Side-chain swaps in a minibinder against a cyclic di-GMP phosphodiesterase

The target was a cyclic di-GMP phosphodiesterase from Gammaproteobacteria, a type of enzyme that breaks down a bacterial signalling molecule. The sequence used may represent one domain of the protein.

Target sequence: MFSEFIFCDDAKLNEIEENIWIARNIRHAMEIGELFLVYQPIVDINTRAILGAEALCRWVSAERGIISPLKFITIAEDIGFINELGYQIIKTAMGEFRHFSQRASLKDDFLLHINVSPWQLNEPHFHERFTTIMKENGLKANSLCVEITETVIERINEHFYLNIEQLRKQGVRISIDDFGTGFVKPETFL

Starting minibinder, 65 residues: MSVASSVKYDERGRIKVVMVSVREGDYTVSVYVKRLNDERAEVLVAVPDKDPNSEQERFEIPIRR

Predicted starting complex, target first:
Amino acid sequence: MFSEFIFCDDAKLNEIEENIWIARNIRHAMEIGELFLVYQPIVDINTRAILGAEALCRWVSAERGIISPLKFITIAEDIGFINELGYQIIKTAMGEFRHFSQRASLKDDFLLHINVSPWQLNEPHFHERFTTIMKENGLKANSLCVEITETVIERINEHFYLNIEQLRKQGVRISIDDFGTGFVKPETFL
Amino acid sequence: MSVASSVKYDERGRIKVVMVSVREGDYTVSVYVKRLNDERAEVLVAVPDKDPNSEQERFEIPIRR
């Protein structure tokens, strides 16, 4: 009766509806605490020592249940919410890390990894706000690693490089292993 | 296998929320447990990264037994 073509259209419509719902609800979700962090230990393969932890954002909606992080982060980037969300993630991660470090005997070189979108690094003064939050939580720069996510963006501006340079000067580690493949397209610069 | 987790507490120090994400092969299984009241909790189980529209299992369990 119906072709695969019609069935694919129904699945596409459900995806579009979900994307619209996410875009409309993510700010409220942040305000009412439906977004929170989980932490994944980072372990040295050779020594098996715990080197640090990566903060990962999760969204559990009262209405829709568990929302894919890949999808809601991508949508936050698409609608221009990622900067605001990103500061909330940074604030939460640093506050929870302060509390955790006061209760646990952490090695001096334990490293908290925070994911940062290239869109956030394009913002003027990102490094200043990051540093302010860090100091408010009494954290040392050398206890933090910024992991730049693999988001593809159309344009990287002068603030991107300035923010990275300033964070590095303060002792914050920057992880950029996938930087060249995900951040800069020839079409964007040419 | 890797595990990412978080535990949140209410104002009385009781566990209010537990979230666990477990990477098993190519997919992450997420389990979310939220206290509804003194006697019941809600459980959600999902594999959100496998299919953005994937179905989730949602059910309630008793706490006091």
């Amino acid at each position: 009766m119906f072709s695969e073509f019609i069935f694919c259209d129904d699945a596409k419509l459900n995806e579009i509806e979900e994307n619209i719902w996410i875009a409309r609800n993510i700010r409220h979700a942040m305000e009412i605490g439906e977004l929170f962090l989980v932490y994944q230990p980072i372990v040295d393969i050779n020594t098996r020592a715990i080197l640090g932890a990566e903060a990962l954002c999760r969204w559990v909606s009262a209405e829709r249940g568990i929302i894919s992080p890949l999808k809601f982060i991508t949508i936050a980037e698409d609608i221009g919410f990622i900067n605001e969300l990103g500061y909330q993630i940074i604030k939460t991660a640093m506050g929870e890390f302060r509390h955790f470090s006061q209760r646990a005997s952490l090695k001096d070189d334990f490293l908290l990894h925070i994911n940062v979108s290239p869109w956030q690094l394009n913002e003027p003064h990102f490094h200043e706000r990051f540093t302010t939050i860090m100091k408010e939580n009494g954290l040392k720069a050398n206890s933090l690693c910024v992991e730049i996510t693999e988001t593809v963006i159309e344009r990287i501006n002068e603030h991107f490089y300035l923010n990275i340079e300033q964070l590095r000067k303060q002792g914050v580690r920057i992880s950029i292993d996938d930087f060249g493949t995900g951040f800069v397209k020839p079409e964007t610069f040419l | 296998m890797s595990v990412a987790s978080s535990v949140k507490y209410d104002e009385r120090g009781r566990i209010k929320v537990v979230m666990v994400s477990v990477r098993e092969g190519d997919y992450t299984v997420s389990v979310y447990v939220k206290r509804l009241n003194d006697e019941r909790a809600e459980v959600l189980v999902a594999v959100p990264d496998k299919d953005p529209n994937s179905e989730q299992e949602r059910f309630e369990i008793p706490i006091r037994r």

The site on the target took in the strand residues F36 through P41, L56 and R58, the loop residues V60, S61, A62, R64, G65, I66 and S68, and the helix residues L70, K71 and E96.

All structures and outcomes here were computed rather than measured, with each effect resting on how a structure prediction rated the interface. Each round made one swap in the working design, meaning the best variant up to that point. At first this was the starting minibinder, which the prediction could not place on the target with confidence.

1. The first swap was Y32L, in the binder's third strand. Because the starting design had no reliable placement, there was no telling what the tyrosine touched. The variant came out behind in the prediction and was dropped. Its own placement was also uncertain, so contacts could not explain the result. Leucine has neither the ring nor the hydroxyl of tyrosine, and either loss might have mattered.

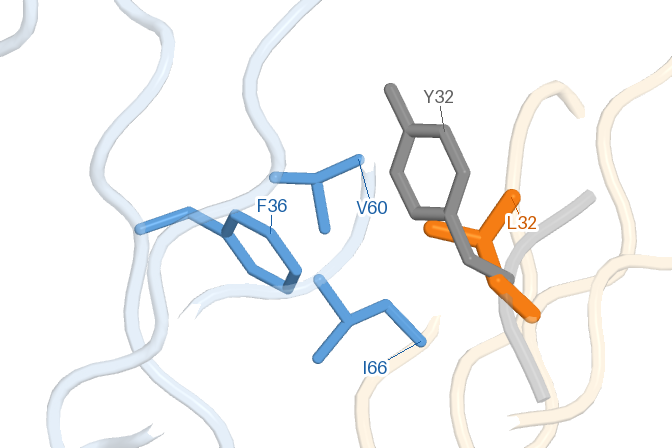
Binder swap Y32L, with the old side chain in gray, the new one in orange and target residues F36, V60 and I66 in blue. Only one of the repeated predictions is pictured each time, with dashes for its possible hydrogen bonds; the description keeps to bonds found in a majority of the models.

2. S30E replaced a small polar residue on the same strand with a longer, negatively charged one. The serine's contacts were likewise unknown. The predicted effect was negative, and serine stayed. The glutamate variant had no trustworthy position on the target either. Its extra length may have been hard to accommodate, but that was only a guess from the chemistry.

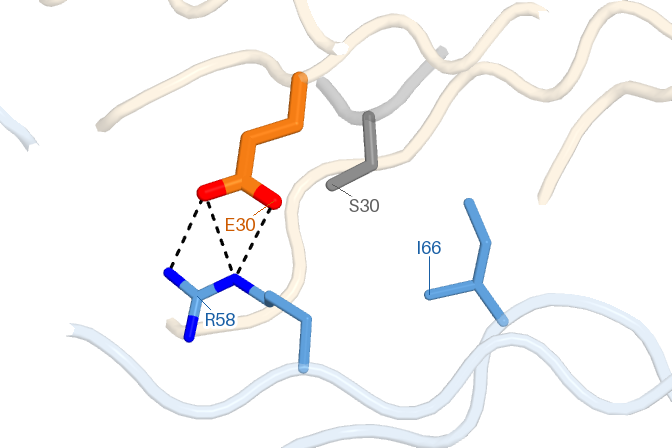
Binder swap S30E, shown with target residues R58 and I66.

3. Y32F kept the aromatic ring at binder position 32 and removed only the hydroxyl, whose partners, if any, were still unknown. This variant came out behind the working design, so tyrosine was retained. Once more the complex was too uncertain to read. Taken together with the leucine result, it suggested that a hydrophobic side chain alone was not enough and that the hydroxyl contributed something, either to the binder's fold or to the interface.

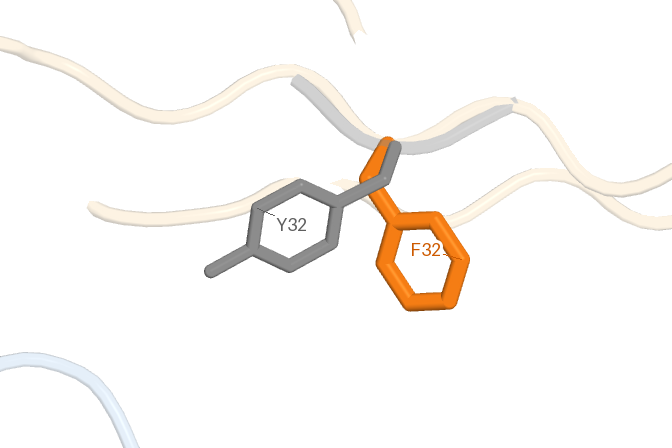
Binder swap Y32F, with the old binder laid onto the new pose and no target residue near enough to draw.

4. In the binder's fifth strand, P52G exchanged the most constrained amino acid for the most flexible. No contacts could be assigned to the proline. The predicted effect was positive, and P52G entered the working design. The binder could now be placed on the target, although G52 itself made no consistent contact with it. The benefit was therefore probably indirect: glycine permits backbone angles that other residues disfavor, which may have let this part of the chain settle into a more suitable shape.

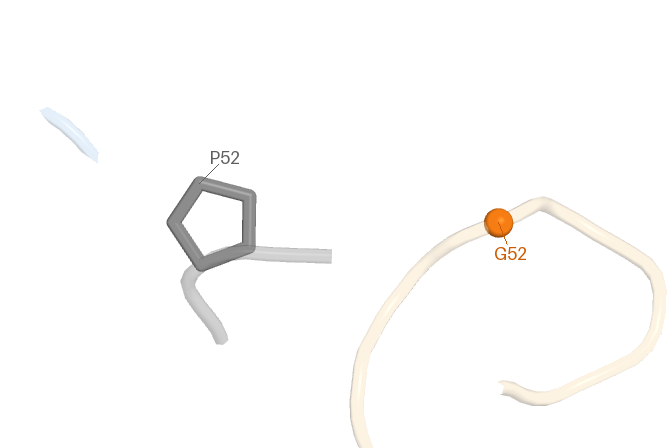
Binder swap P52G, with the old binder superimposed on the new pose and no target residue within drawing distance.

5. A4I put a larger, branched side chain into the first strand, where the alanine had rested against target V38 and Q40. The variant came out far behind in the prediction and was discarded. With isoleucine there, the binder no longer had a reliable placement. The likely reason was crowding. A methyl group fits where two backbones approach closely, whereas isoleucine could have held the binder's strand away from the target's.

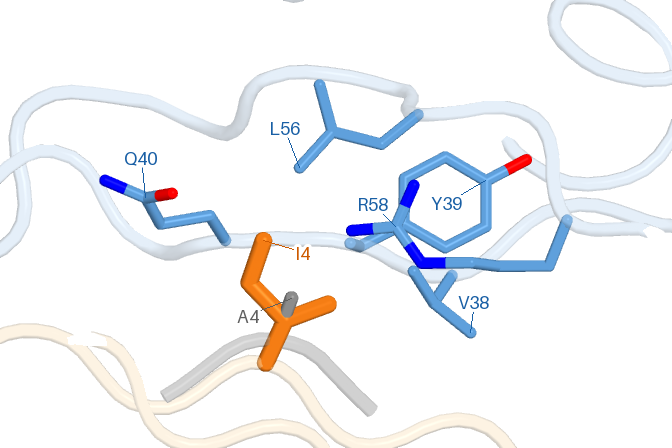
The A4I variant laid onto the earlier design's pose, with target residues V38, Y39, Q40, L56 and R58.

6. Next came Q56M in the fifth strand. The glutamine had lain against target G65 and I66 and formed a hydrogen bond to the backbone of I66. The predicted effect was strongly negative, leaving the working design unchanged. No dependable complex was predicted for the variant. Methionine is roughly as long as glutamine but lacks its amide, so the result suggested that this target loop needed a hydrogen-bonding partner for its backbone as well as something to fill the space.

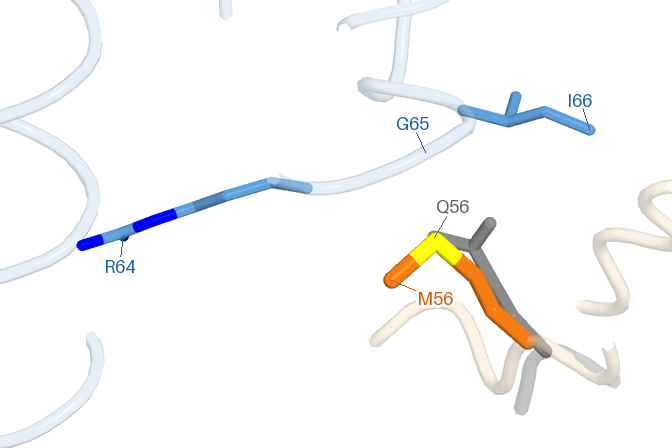
The Q56M variant laid onto the earlier design's pose, beside target residues R64, G65 and I66.

7. V17Q made a second-strand position longer and more polar. The valine had no lasting contact with the target. In the prediction the variant came out far ahead, and V17Q was carried forward alongside P52G. The new glutamine only grazed target F36, which was too little to account for so large a change. A polar side chain may have suited a partly exposed position better, or it may have favored one arrangement of the complex over others.

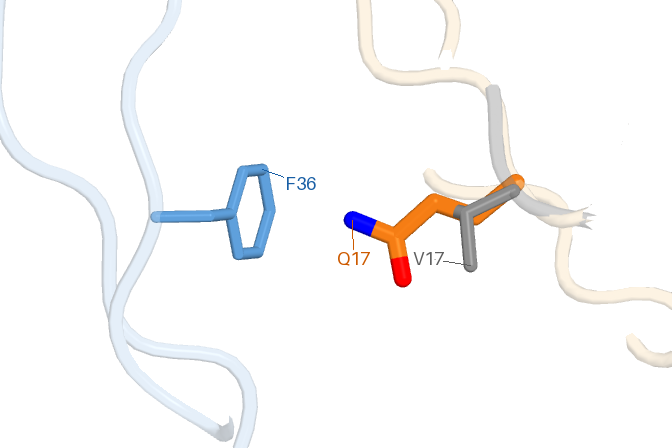
Binder swap V17Q, shown with target residue F36.

8. S30D placed a short acidic side chain in the third strand, where the serine had been brushing target I66. The predicted effect was positive, so the aspartate joined the working design. It sat more fully against I66, while binder M19 lost its contact with that residue. The closer fit may have helped, as may the positive charge of nearby target R58, although no salt bridge was seen. Glutamate had carried the same charge and fallen behind in round 2, which pointed to side-chain length, with the caveat that it was tested in a different background.

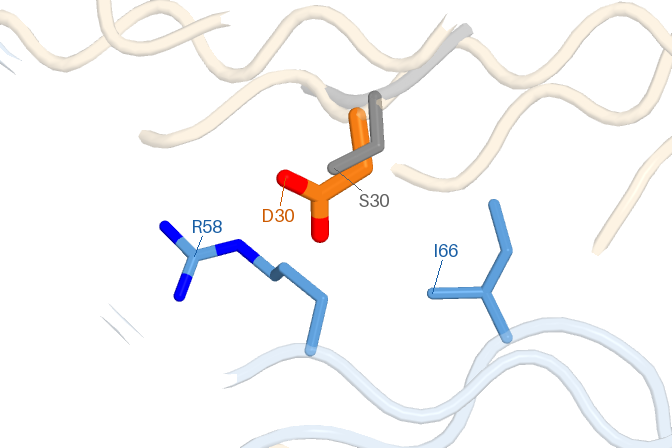
Binder swap S30D, shown with target residues R58 and I66.

9. D51Y changed an acidic residue in a binder loop into an aromatic one. The aspartate had made only glancing contact with target L70 and K71. The prediction came out about level, and the swap was not kept. Tyrosine skimmed the same residues just as lightly. The position seemed to lie at the rim of the interface, where neither the charge nor the ring had much to engage.

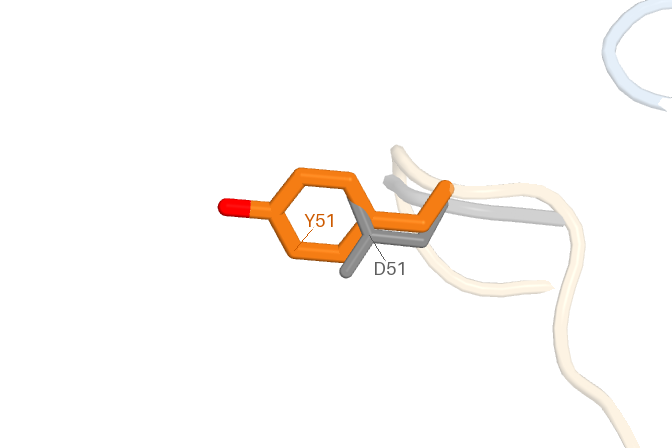
Binder swap D51Y, with no target residue close enough to be drawn.

10. In the fourth strand, A46L enlarged a side chain that had been nestled against target I66. The predicted effect was large and negative, and alanine stayed. The leucine variant could not be positioned with any confidence. Leucine and isoleucine are normally compatible neighbors, so space was the more likely problem. As at binder position 4, the alanine appeared to fill the available room already.

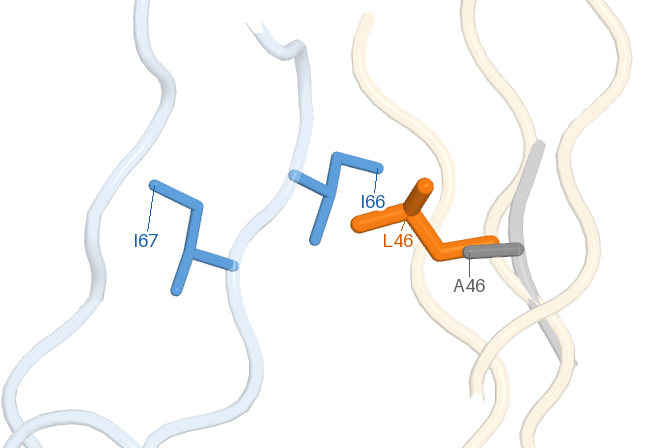
The A46L variant laid onto the earlier design's pose, with target residues I66 and I67.

11. G52Y put a bulky ring at binder position 52. In the working design of this round, the glycine lightly touched target S68, L70 and K71. The tyrosine variant came out behind, so glycine was kept. Y52 found no stable contact with the target, and the neighboring binder residue N53 lost its hydrogen bond to target K71. With glycine now favored over both proline and tyrosine, a reasonable inference was that its small size or backbone freedom helped position the residues around it.

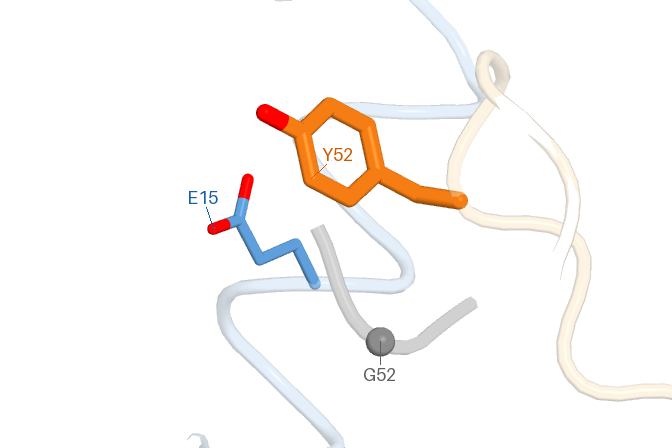
Binder swap G52Y, with the old binder laid onto the new pose and target residue E15 drawn.

12. P48I replaced a fourth-strand proline that had no regular contact with the target. This swap came out ahead in the prediction and became part of the working design. The isoleucine just reached target I66 and S68, and binder M19 regained its contact with I66. Proline lacks the backbone NH used in strand pairing, while isoleucine is well suited to strands. A better-formed sheet may thus have mattered as much as the modest new contact.

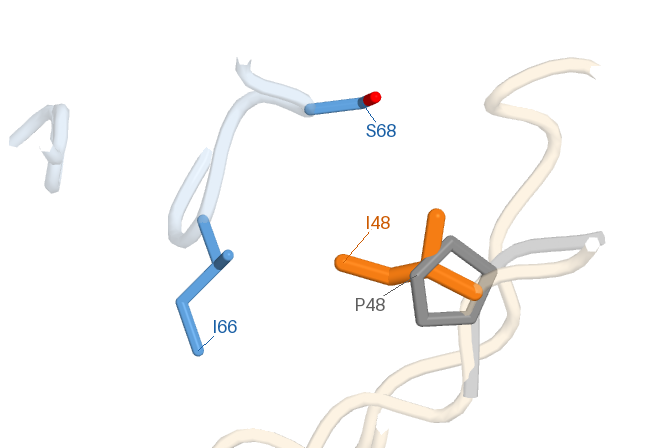
Binder swap P48I, shown with target residues I66 and S68.

13. Q56R introduced a longer, positively charged side chain in the fifth strand. By now the glutamine was hydrogen bonded to the backbone of target R64 and I66 and lay snugly along G65 and I66. The predicted effect was negative, and glutamine remained. Arginine preserved the backbone hydrogen bonds and added a salt bridge to target E18, and binder I48 settled against target S68. However, the close fit of residue 56 against G65 and I66 was gone. That fit was apparently worth more than the added contacts, perhaps because an exposed salt bridge has to compete with water.

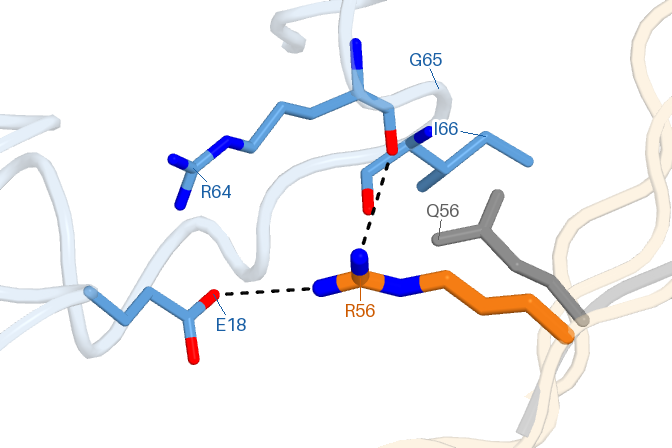
Binder swap Q56R, shown with target residues E18, R64, G65 and I66.

14. D51Y was tried again, this time in a binder carrying I48. The aspartate was still only skimming target L70 and K71. The predicted effect was essentially neutral, and the working design kept D51. Tyrosine made the same faint contacts, and elsewhere binder S2 came to rest on target Q40 without any evident benefit. Getting the same answer in two backgrounds strengthened the view that this side chain was peripheral.

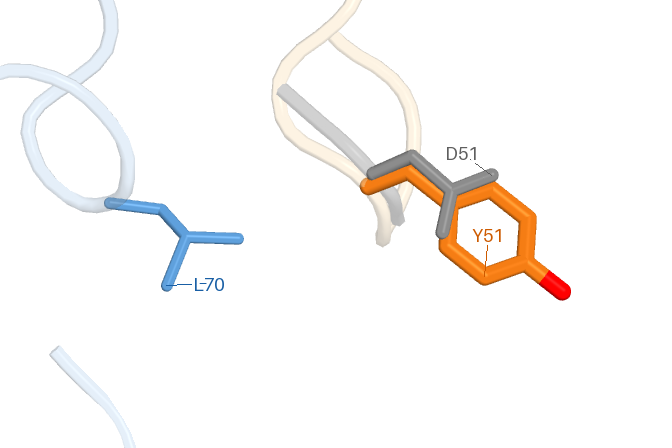
Binder swap D51Y, shown with target residue L70.

15. N53Q lengthened a fifth-strand amide side chain by one methylene group. The asparagine had been hydrogen bonded to target K71. The variant came out neither ahead nor behind to any clear degree, so asparagine stayed. Glutamine bonded to K71 as well. Both amides offer an oxygen to accept a hydrogen bond, and the flexible lysine could probably adjust to the difference in reach.

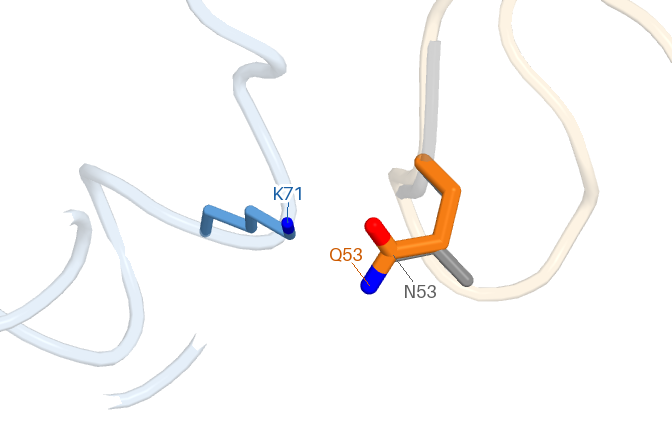
Binder swap N53Q, shown with target residue K71.

16. K50H exchanged a lysine in a binder loop, which had marginal contact with target L70, for a histidine. The prediction hardly moved, and the swap was left out. Histidine's contact with L70 was equally slight. Elsewhere, binder S2 gained a contact with target Q40, while binder Q56 lost its hydrogen bond to the backbone of target R64. These shifts may have offset each other, or both may have been too minor to matter.

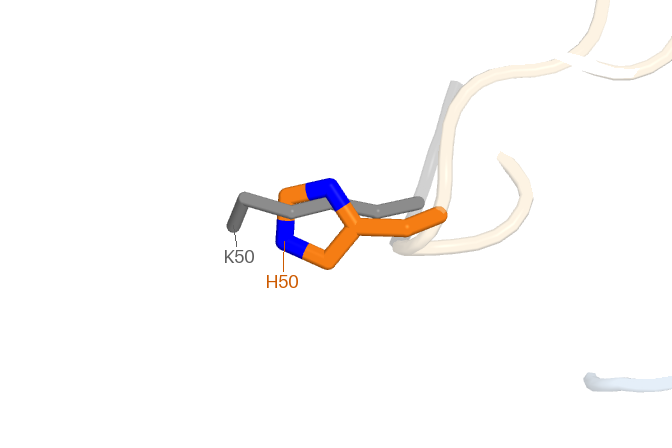
Binder swap K50H, with no target residue near enough to appear.

17. R58Y changed the binder's own R58, a fifth-strand arginine that had brushed target S61, A62, R64 and G65. The variant came out about even with the working design and was not adopted. The tyrosine made no persistent contact with the target. Since the arginine's light contacts could be lost at no clear cost, they had probably contributed little.

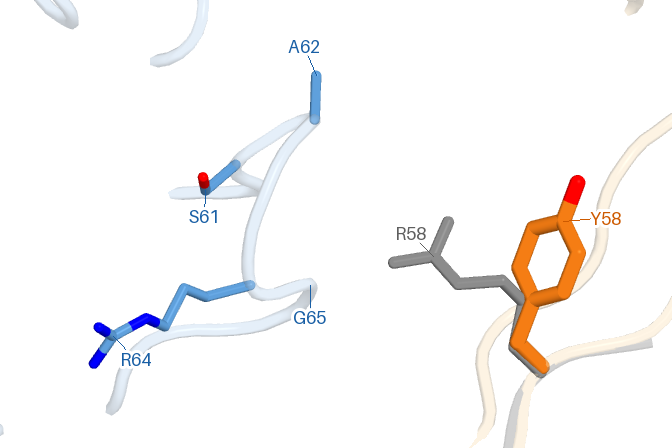
Binder swap R58Y, shown with target residues S61, A62, R64 and G65.

The best design overall was the one from round 12, carrying V17Q, S30D, P48I and P52G. It came out far ahead of the starting minibinder, and its interface was predicted with confidence.

Final sequence: MSVASSVKYDERGRIKQVMVSVREGDYTVDVYVKRLNDERAEVLVAVIDKDGNSEQERFEIPIRR

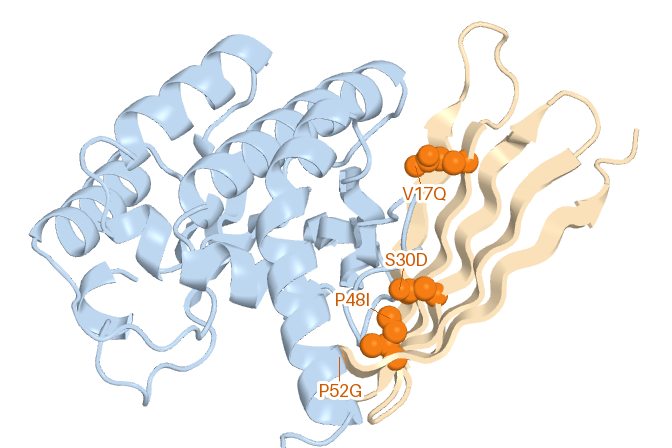
The whole final complex, with the target in pale blue, the binder in pale orange and the side chains that differ from the start as orange spheres.

The predictions favored a binder that engaged both a strand and a loop of the target. Along the strand, binder S5 formed a backbone-to-backbone hydrogen bond with target Y39, and binder S6 bonded to the backbone of target L37 while touching V38. Binder A4 fitted against target V38 and Q40, and binder K8 formed a salt bridge with target E96. At the loop, target I66 was the focus, surrounded by binder M19, D30, L44, A46 and Q56. Between these regions, binder M19 also covered target F36, V38 and R58, binder Y32 lay against target F36 and V60, and binder S21 hydrogen bonded to target R58. Several of these binder positions were never varied, so their roles rested on the modelled structure alone.

Among the binder positions tested, the predictions favored alanine in the tight spots at 4 and 46, tyrosine at 32 and the short aspartate at 30. At 56 they favored glutamine, which could both bond to the target loop's backbone and lie close against it. They also preferred glutamine at 17, isoleucine at 48 and glycine at 52, probably for largely indirect reasons. Either amide served at 53, and positions 50, 51 and 58 were indifferent to the swaps tried.

For predicted binding, the main things to avoid were extra bulk at binder positions 4 and 46 and a nonpolar replacement at 56. Less costly, but still unfavorable, were arginine at 56, leucine or phenylalanine at 32, glutamate at 30, tyrosine at 52 and proline at the strand positions 48 and 52.